Our starting design was an antibody Fv, seated against a winged helix-turn-helix domain-containing protein from Bacteroidales. All three heavy-chain CDR loops met the target, along with the first and third light-chain loops. Every structure and effect I'll describe came from a computational prediction, with nothing measured.

Here is the target: MDKTTIGVNAGIVWRTIDSSGRAWKYEELKKETKLSDRDLNAAIGWLARENKIEFDSEMPDGEEVMHVEMNVYF

And the starting design: VH: EVQLVQSGAEVKKPGASVKVSCKASGYDFAYYKMHWVRQAPGQGLEWIGYILPVVGKTTYRRKFQGRVTMTADTSTSTVYMELSSLRSEDTAVYYCARFGGHTGVKGMLAYWGQGTLVTVSS VL: DVQVTQSPSSLSASVGDRVTITCRSSQSLLYTTGKHVLSWYLHKPGKAPQLLIYEASTRASGVPDRFSGSGSGTDFTLTISSLQPEDFATYYCQQGLQNPWTFGQGTKVEIK

The predicted pose of the binder on its target:
Amino acid sequence: MDKTTIGVNAGIVWRTIDSSGRAWKYEELKKETKLSDRDLNAAIGWLARENKIEFDSEMPDGEEVMHVEMNVYF
Amino acid sequence: EVQLVQSGAEVKKPGASVKVSCKASGYDFAYYKMHWVRQAPGQGLEWIGYILPVVGKTTYRRKFQGRVTMTADTSTSTVYMELSSLRSEDTAVYYCARFGGHTGVKGMLAYWGQGTLVTVSS
Amino acid sequence: DVQVTQSPSSLSASVGDRVTITCRSSQSLLYTTGKHVLSWYLHKPGKAPQLLIYEASTRASGVPDRFSGSGSGTDFTLTISSLQPEDFATYYCQQGLQNPWTFGQGTKVEIK
């Protein structure tokens, strides 16, 4: 795994979320992107570092969901 | 079978508020953004904004900032749009609408409510 | 904001005519998938808008093949190859690449 692979996977993950019009649970996103846990978490970390992904708790049960807000600046 | 069913027509005075509901069925309601679009008489379609029900996050078109409030009740699968400080130019049919594509397909609205006529008359 | 502008504002046509409507965007609508985020809707009074075309050229499910979309970058076209009685309506293009999502001003297709 290198920086190029992480960056490419971050693009895949971001586009999956951005185009979908929805919020995602981790396991759903893993199934959809077909990425391994290692690759997916590295990509999510890249997006988090670049402030391109949001993490929130599902109401009321508190399960984490990932979503992207308006992202016209990327 | 995605269905979006909206509340009935409203007649309001200038300065009042209106709250339109949109009840969803046939999909995992909380996780999909719900959009609102309106059409004033003789005018085109105008996007208002959206809400992401699972977290209550909203985005509003700038002209509606401060006058529109969207909320969601996940227990009833219902989104509400409230527009305050009504003016005659807010007379329009208001639609809720949902994204209708597969992953990788962005920016289209395939599922629409039947519309709610809001009339603001002095 | 991304502006989308339709031409013409209205037109009169007869059943069987070929109708062409154009939509021009103030910015490119190209997305990272290589597709353009431009949709076309049909709207009749008293009815909800109906999605016809998305990604500039892909027909929505159940839409007759007389409707076709084309174009790239900033210039897009909706074509109705042989106008039918149910096609008299107002047509809107819409960009969904950037918030705010914006619609063209509409093209009313009327019976001649």

I'll mark the binder's heavy and light chains H: and L:, leaving target residues unprefixed. Numbering is sequential along each chain, with no antibody scheme.

CDR-L1 and CDR-H3 gathered around the target's helical stretch from Trp14 to Ser20. CDR-H1 made backbone hydrogen bonds with the following loop, at Gly21 and Ala23. CDR-H2 reached strand residues Asp56 and His67, and CDR-L3 touched Met70. Each mutant was made from, and compared with, the best design so far, which I'll call the parent sequence.

With H: valine 105 to isoleucine in place, the binder appeared to roughly match the parent sequence in predicted affinity. Either side chain at this CDR-H3 position only grazed Ser19, so the extra carbon probably had little to do. Valine stayed.

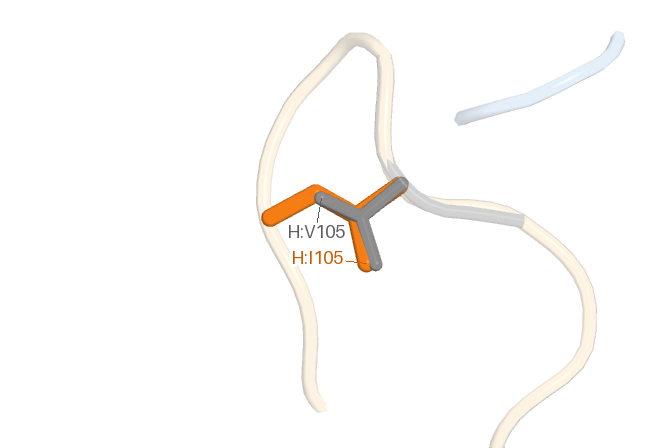
H: valine 105 to isoleucine, with the old side chain gray and the new orange; target residues, blue in these close-ups, are too distant to appear here. Only one of the repeated predictions is pictured each time, with dashes for its possible hydrogen bonds; the text counts only contacts that most of the models share.

With H: tyrosine 32 to arginine introduced, computed affinity held about steady. Both residues lay against Arg22 from CDR-H1. Arginine brought two positive charges together, apparently at little net cost, but it was not kept.

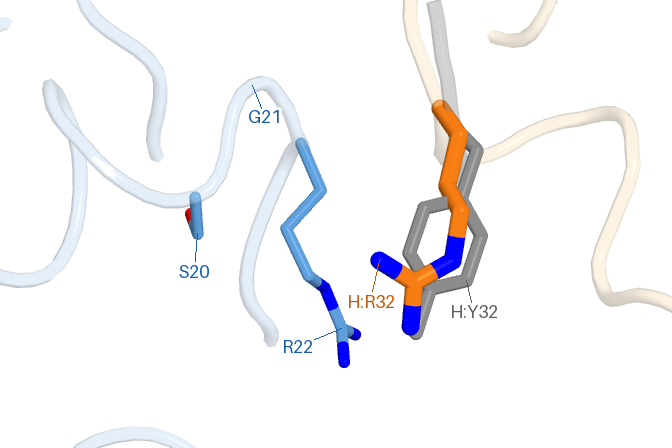
H: tyrosine 32 to arginine, beside target Ser20, Gly21 and Arg22.

The binder was next modified through L: asparagine 99 to threonine, and its predicted affinity rose. This CDR-L3 residue kept its contact with Met70 and added backbone and side-chain hydrogen bonds to Asn71. Nearby, the backbone of L:Leu97 bonded to Tyr73. The short, hydroxyl-bearing threonine may have let the two loops fit more closely. This mutant became the parent sequence.

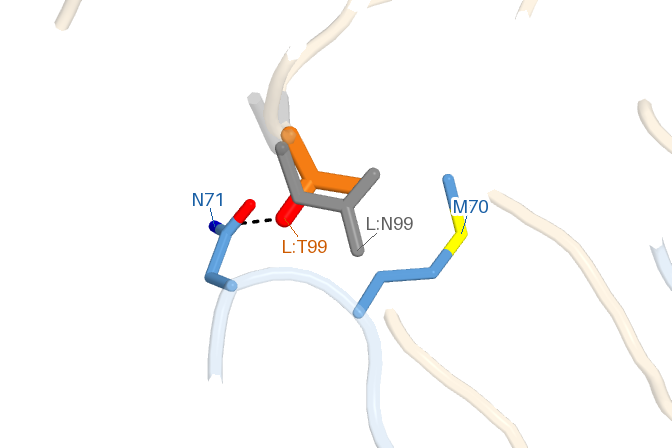
L: asparagine 99 to threonine, with target Met70 and Asn71.

Put simply, H: tyrosine 32 to phenylalanine left the binder predicted to stick much as before. The ring still rested on Arg22, suggesting that the hydroxyl contributed little. The parent sequence was unchanged.

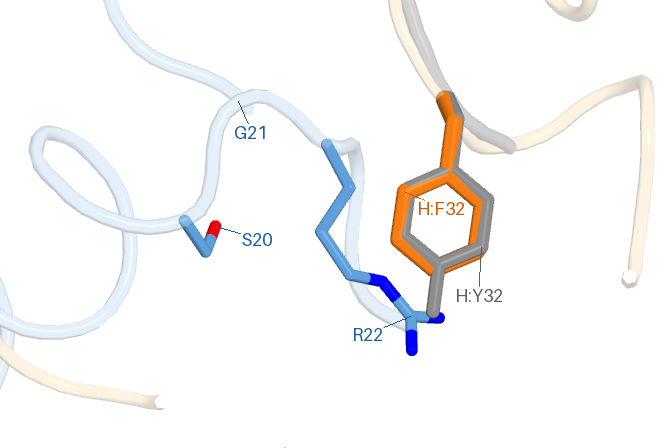
H: tyrosine 32 to phenylalanine, near target Ser20, Gly21 and Arg22.

The predicted binding outcome for L: tyrosine 31 to aspartate with L: leucine 97 to phenylalanine was a large loss. In CDR-L1, L:Tyr31 had covered Trp14, Arg15 and Ser19 and hydrogen-bonded to Asp18; aspartate held no steady contact. L:Phe97, in CDR-L3, preserved the backbone bond to Tyr73. That makes the missing tyrosine the likelier cause, although neither mutation was tested alone. Both were dropped.

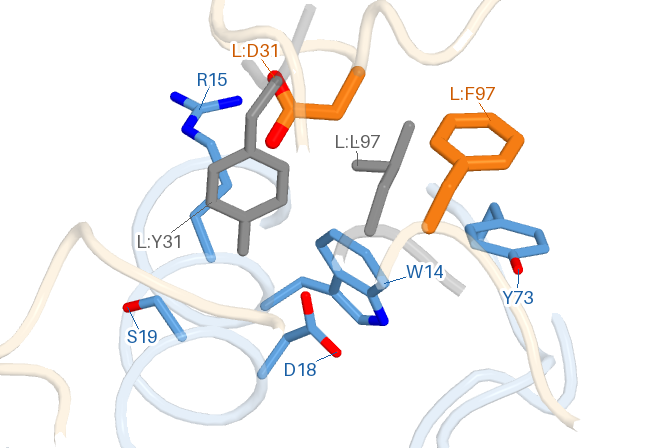
L: tyrosine 31 to aspartate and L: leucine 97 to phenylalanine, with target Trp14, Arg15, Asp18, Ser19 and Tyr73.

With H: tyrosine 31 to serine, H: leucine 52 to proline and H: valine 54 to threonine in place, the binder was predicted to fall far short of the parent sequence. It could no longer be placed reliably on the target. In CDR-H1, H:Tyr31 had lain across Ala23, Lys25 and Val65 and bonded to Glu58. In CDR-H2, H:Leu52 had touched Ala23 and His67, while H:Val54 was peripheral. Losing the ring or constraining the backbone with proline could each have hurt. None was kept.

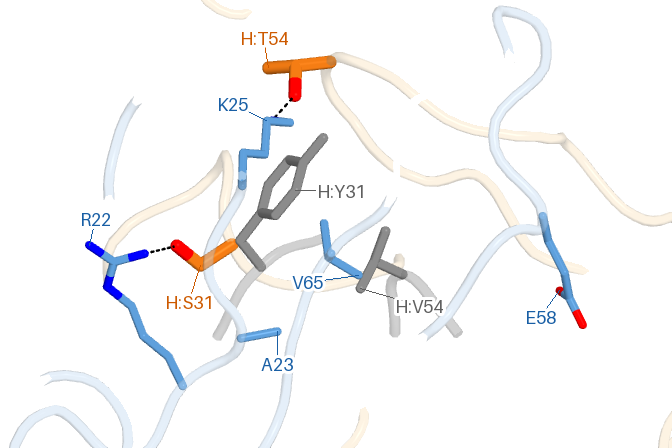
H: tyrosine 31 to serine and H: valine 54 to threonine, with target Arg22, Ala23, Lys25, Glu58 and Val65.

With H: threonine 103 to proline and L: glutamine 98 to glutamate introduced, modelled affinity rose. In CDR-H3, proline gave up a hydrogen bond to Glu32 but still touched that residue and Thr16, and now reached Ser20 and Trp24. Proline rings often sit well against aromatics. In CDR-L3, glutamine had only brushed Asn71 and Tyr73, whereas glutamate leaned on Tyr73 and hydrogen-bonded to it. Either change could explain the gain, and both went forward.

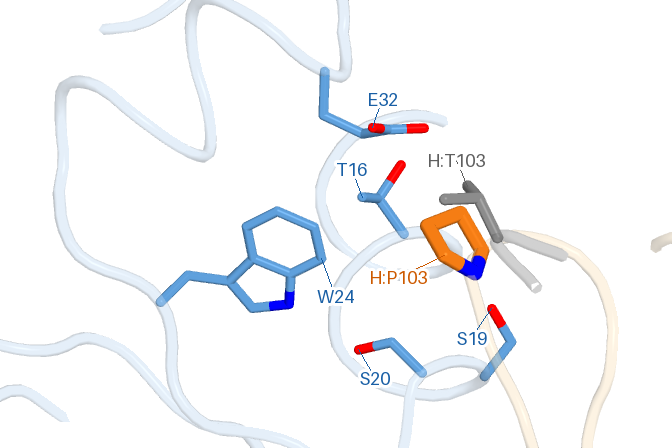
H: threonine 103 to proline, among target Thr16, Ser19, Ser20, Trp24 and Glu32.

The next modification came through H: phenylalanine 99 to tyrosine, and predicted affinity held about level. Both rings contacted Ser19, Ser20 and Gly21 from CDR-H3. The hydroxyl added a bond to the Ser19 backbone, perhaps only repaying the cost of leaving water. Phenylalanine stayed.

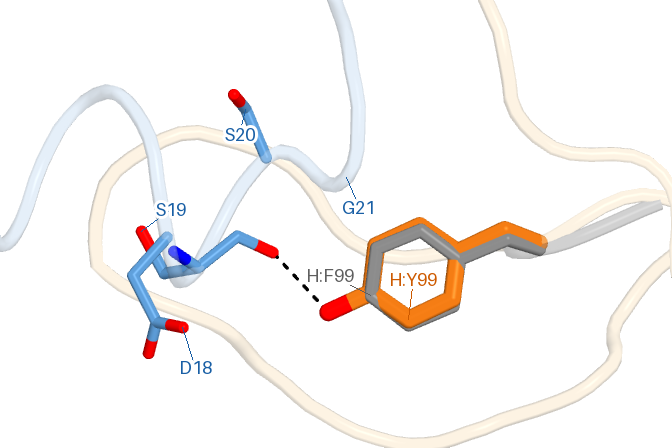
H: phenylalanine 99 to tyrosine, alongside target Asp18 through Gly21.

In plain terms, H: lysine 33 to glutamine, L: tyrosine 31 to tryptophan and L: threonine 99 to aspartate made the modelled binder stick far less tightly. H:Gln33 kept CDR-H1's backbone bond to Gly21. L:Trp31 retained Arg15 and Ser19 but lost Trp14 and the Asp18 bond, and its neighbours L:Thr32 and L:Thr33 let go of Arg15. L:Asp99 touched Asn71 without hydrogen-bonding to it. The contacts pointed toward the light chain, without separating its two mutations. The mutant was discarded.

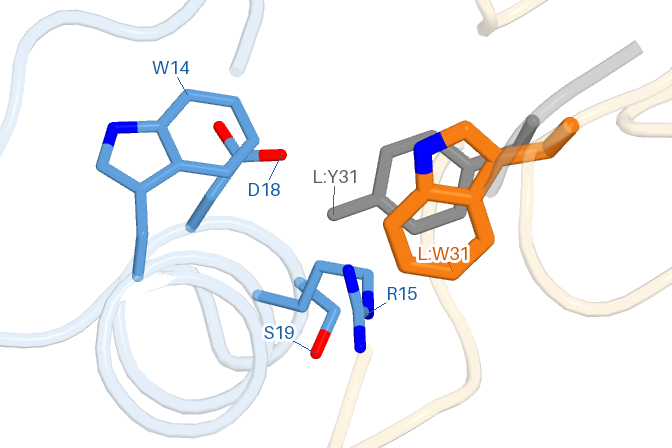
L: tyrosine 31 to tryptophan, with target Trp14, Arg15, Asp18 and Ser19.

For H: leucine 52 to histidine, H: valine 55 to lysine and H: valine 105 to asparagine, the computed outcome against the parent sequence was a large loss. No dependable binding arrangement emerged. H:Leu52 and H:Val55 had both rested against His67, and also against Ala23 and Asp56 respectively, while H:Val105 scarcely met the target. Polar replacements may have spoiled that CDR-H2 fit, but there were no reliable new contacts to check. The parent sequence stood.

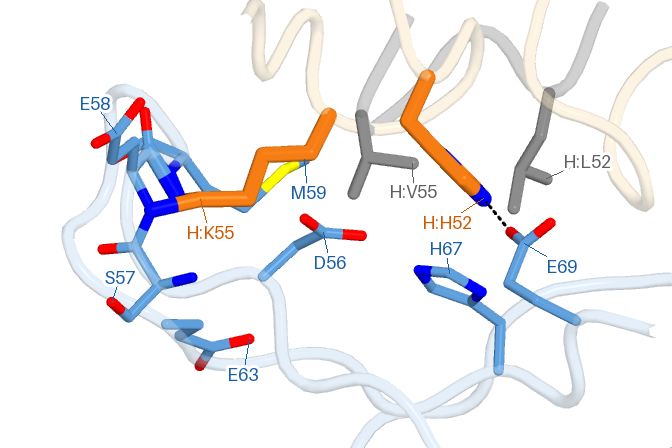
H: valine 55 to lysine and H: leucine 52 to histidine, with target residues including Asp56, Glu58, His67 and Glu69.

With H: tyrosine 50 to isoleucine and L: threonine 32 to phenylalanine in place, the binder was expected to underperform the parent sequence. Isoleucine maintained the CDR-H2 contact with Met70. Phenylalanine traded a hydrogen bond to Arg15 for contact with Trp14, while L:Tyr31 lost touch with both. The new ring may have crowded its CDR-L1 neighbour, though the heavy-chain mutation could also have mattered. Neither was retained.

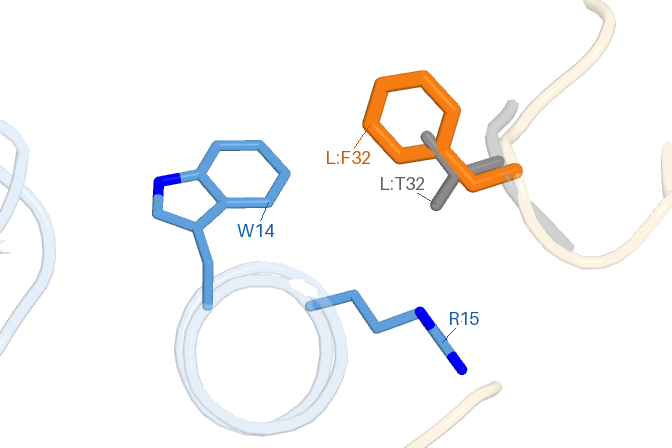
L: threonine 32 to phenylalanine, beside target Trp14 and Arg15.

With H: tyrosine 31 to glutamate, L: tyrosine 31 to threonine and L: glutamate 98 to aspartate introduced, predicted affinity fell sharply. The binder's position became uncertain. Both tyrosines had made broad contacts, and L:Glu98 had bonded to Tyr73. Removing two rings, and putting an acid where H:Tyr31 had met Glu58, plausibly cost too much. This mutant was set aside.

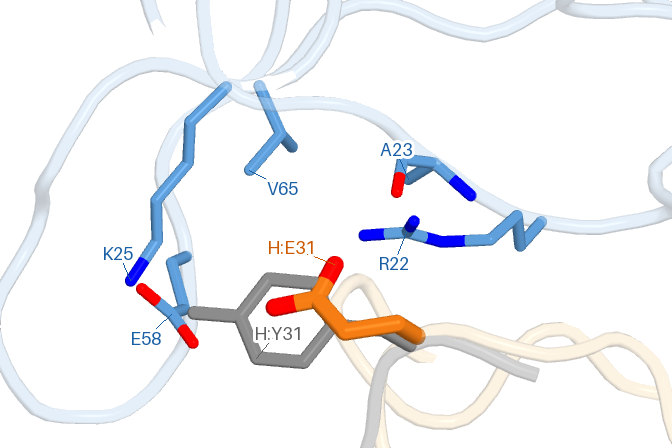
H: tyrosine 31 to glutamate, with target Arg22, Ala23, Lys25, Glu58 and Val65.

The binder was then modified through H: tyrosine 32 to phenylalanine, H: phenylalanine 99 to leucine and L: tryptophan 101 to tyrosine, and its computed affinity rose. H:Phe32 still met Arg22, and L:Tyr101, in CDR-L3, still met Met70. H:Leu99 gave up Ser19 and Ser20 and only skimmed Gly21, while H:Pro103 also lost Ser20. These contacts did not explain the gain. H:Phe32 alone had been neutral in an earlier parent sequence, so the other mutations or the combination may have mattered. All three went forward.

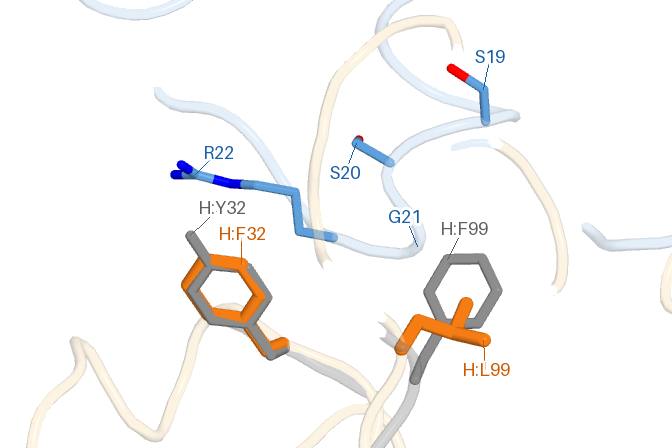
H: phenylalanine 99 to leucine and H: tyrosine 32 to phenylalanine, with target Ser19 through Arg22.

Simply put, H: histidine 102 to threonine left predicted binding about as tight as before. Both residues sat in CDR-H3 at the fringe of Ser19 and Ser20, presumably with little to gain or lose. Histidine stayed.

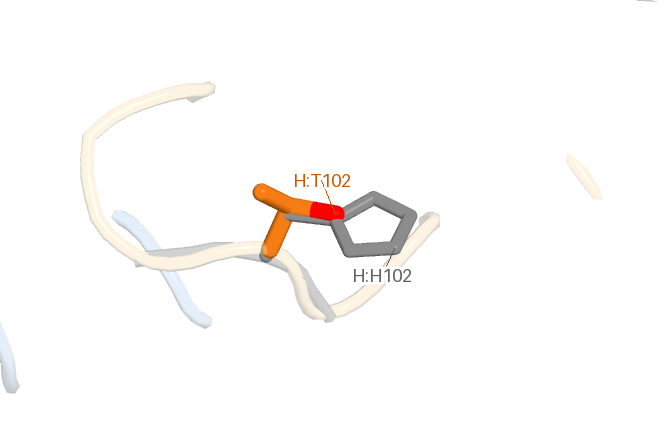
H: histidine 102 to threonine, with no target residue near enough to draw.

The predicted outcome for H: phenylalanine 32 to isoleucine, H: glycine 101 to phenylalanine and L: threonine 99 to tyrosine was a large loss of binding. H:Ile32 kept Arg22, and H:Phe101 pressed against Ser20 and Trp24 from CDR-H3, where glycine had hardly reached Ser20. But L:Tyr99 abandoned Met70 and the Asn71 bonds for Phe74. The binder shifted, and H:Tyr50 lost Met70 while H:Pro103 lost Thr16. Added bulk at either site may have forced the move. The mutant was dropped.

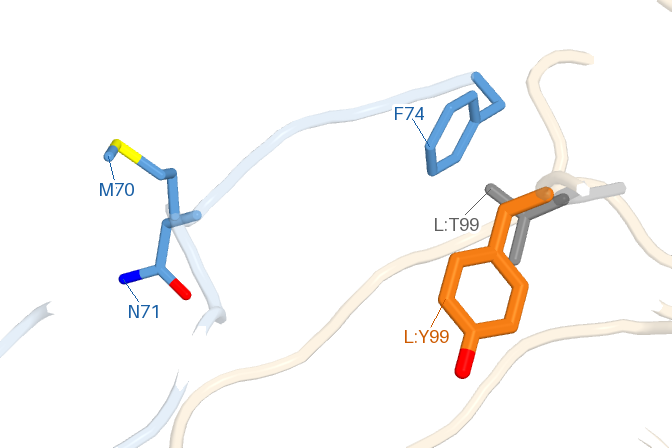
L: threonine 99 to tyrosine, with target Met70, Asn71 and Phe74.

So the best design carried H:Phe32, H:Leu99, H:Pro103, L:Glu98, L:Thr99 and L:Tyr101. Its interface was confidently modelled, and its predicted binding was far better than the starting design's.

Here is its sequence: VH: EVQLVQSGAEVKKPGASVKVSCKASGYDFAYFKMHWVRQAPGQGLEWIGYILPVVGKTTYRRKFQGRVTMTADTSTSTVYMELSSLRSEDTAVYYCARLGGHPGVKGMLAYWGQGTLVTVSS VL: DVQVTQSPSSLSASVGDRVTITCRSSQSLLYTTGKHVLSWYLHKPGKAPQLLIYEASTRASGVPDRFSGSGSGTDFTLTISSLQPEDFATYYCQQGLETPYTFGQGTKVEIK

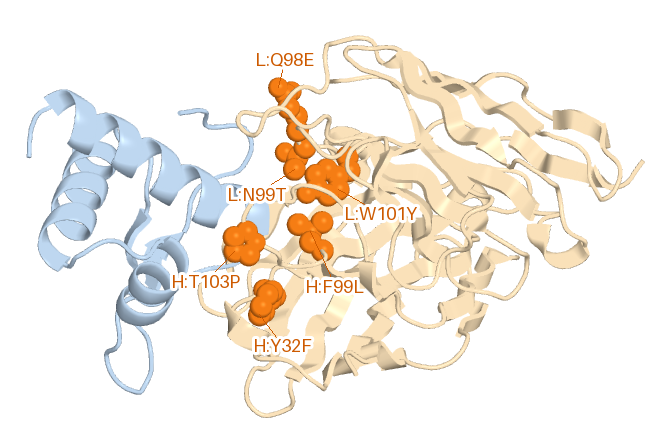
The whole final complex, with the target pale blue, the binder pale orange and side chains that differ from the start as orange spheres.

What, then, did this target want? The predictions favored keeping two tyrosines: L:Tyr31 on the helix, bonded to Asp18, and H:Tyr31 across Ala23, Lys25 and Val65. Around them, the best design retained backbone bonds to Gly21 and Ala23, a salt bridge from H:Lys106 to Asp18, small polar L:Thr32 at Arg15, and aliphatic H:Leu52 and H:Val55 against His67.

The clearest single preference was L:Thr99, hydrogen-bonded to Asn71. Compact H:Pro103 near Trp24 and acidic L:Glu98 at Tyr73 were favored as a pair, and H:Phe32, H:Leu99 and L:Tyr101 as a group. The predictions disfavored mutants that replaced either key tyrosine, put polar residues or proline at the aliphatic CDR-H2 contacts, or brought large rings in place of L:Thr32, L:Thr99 or H:Gly101. Those warnings all came from combined mutations, so the cost of each alone remained an inference.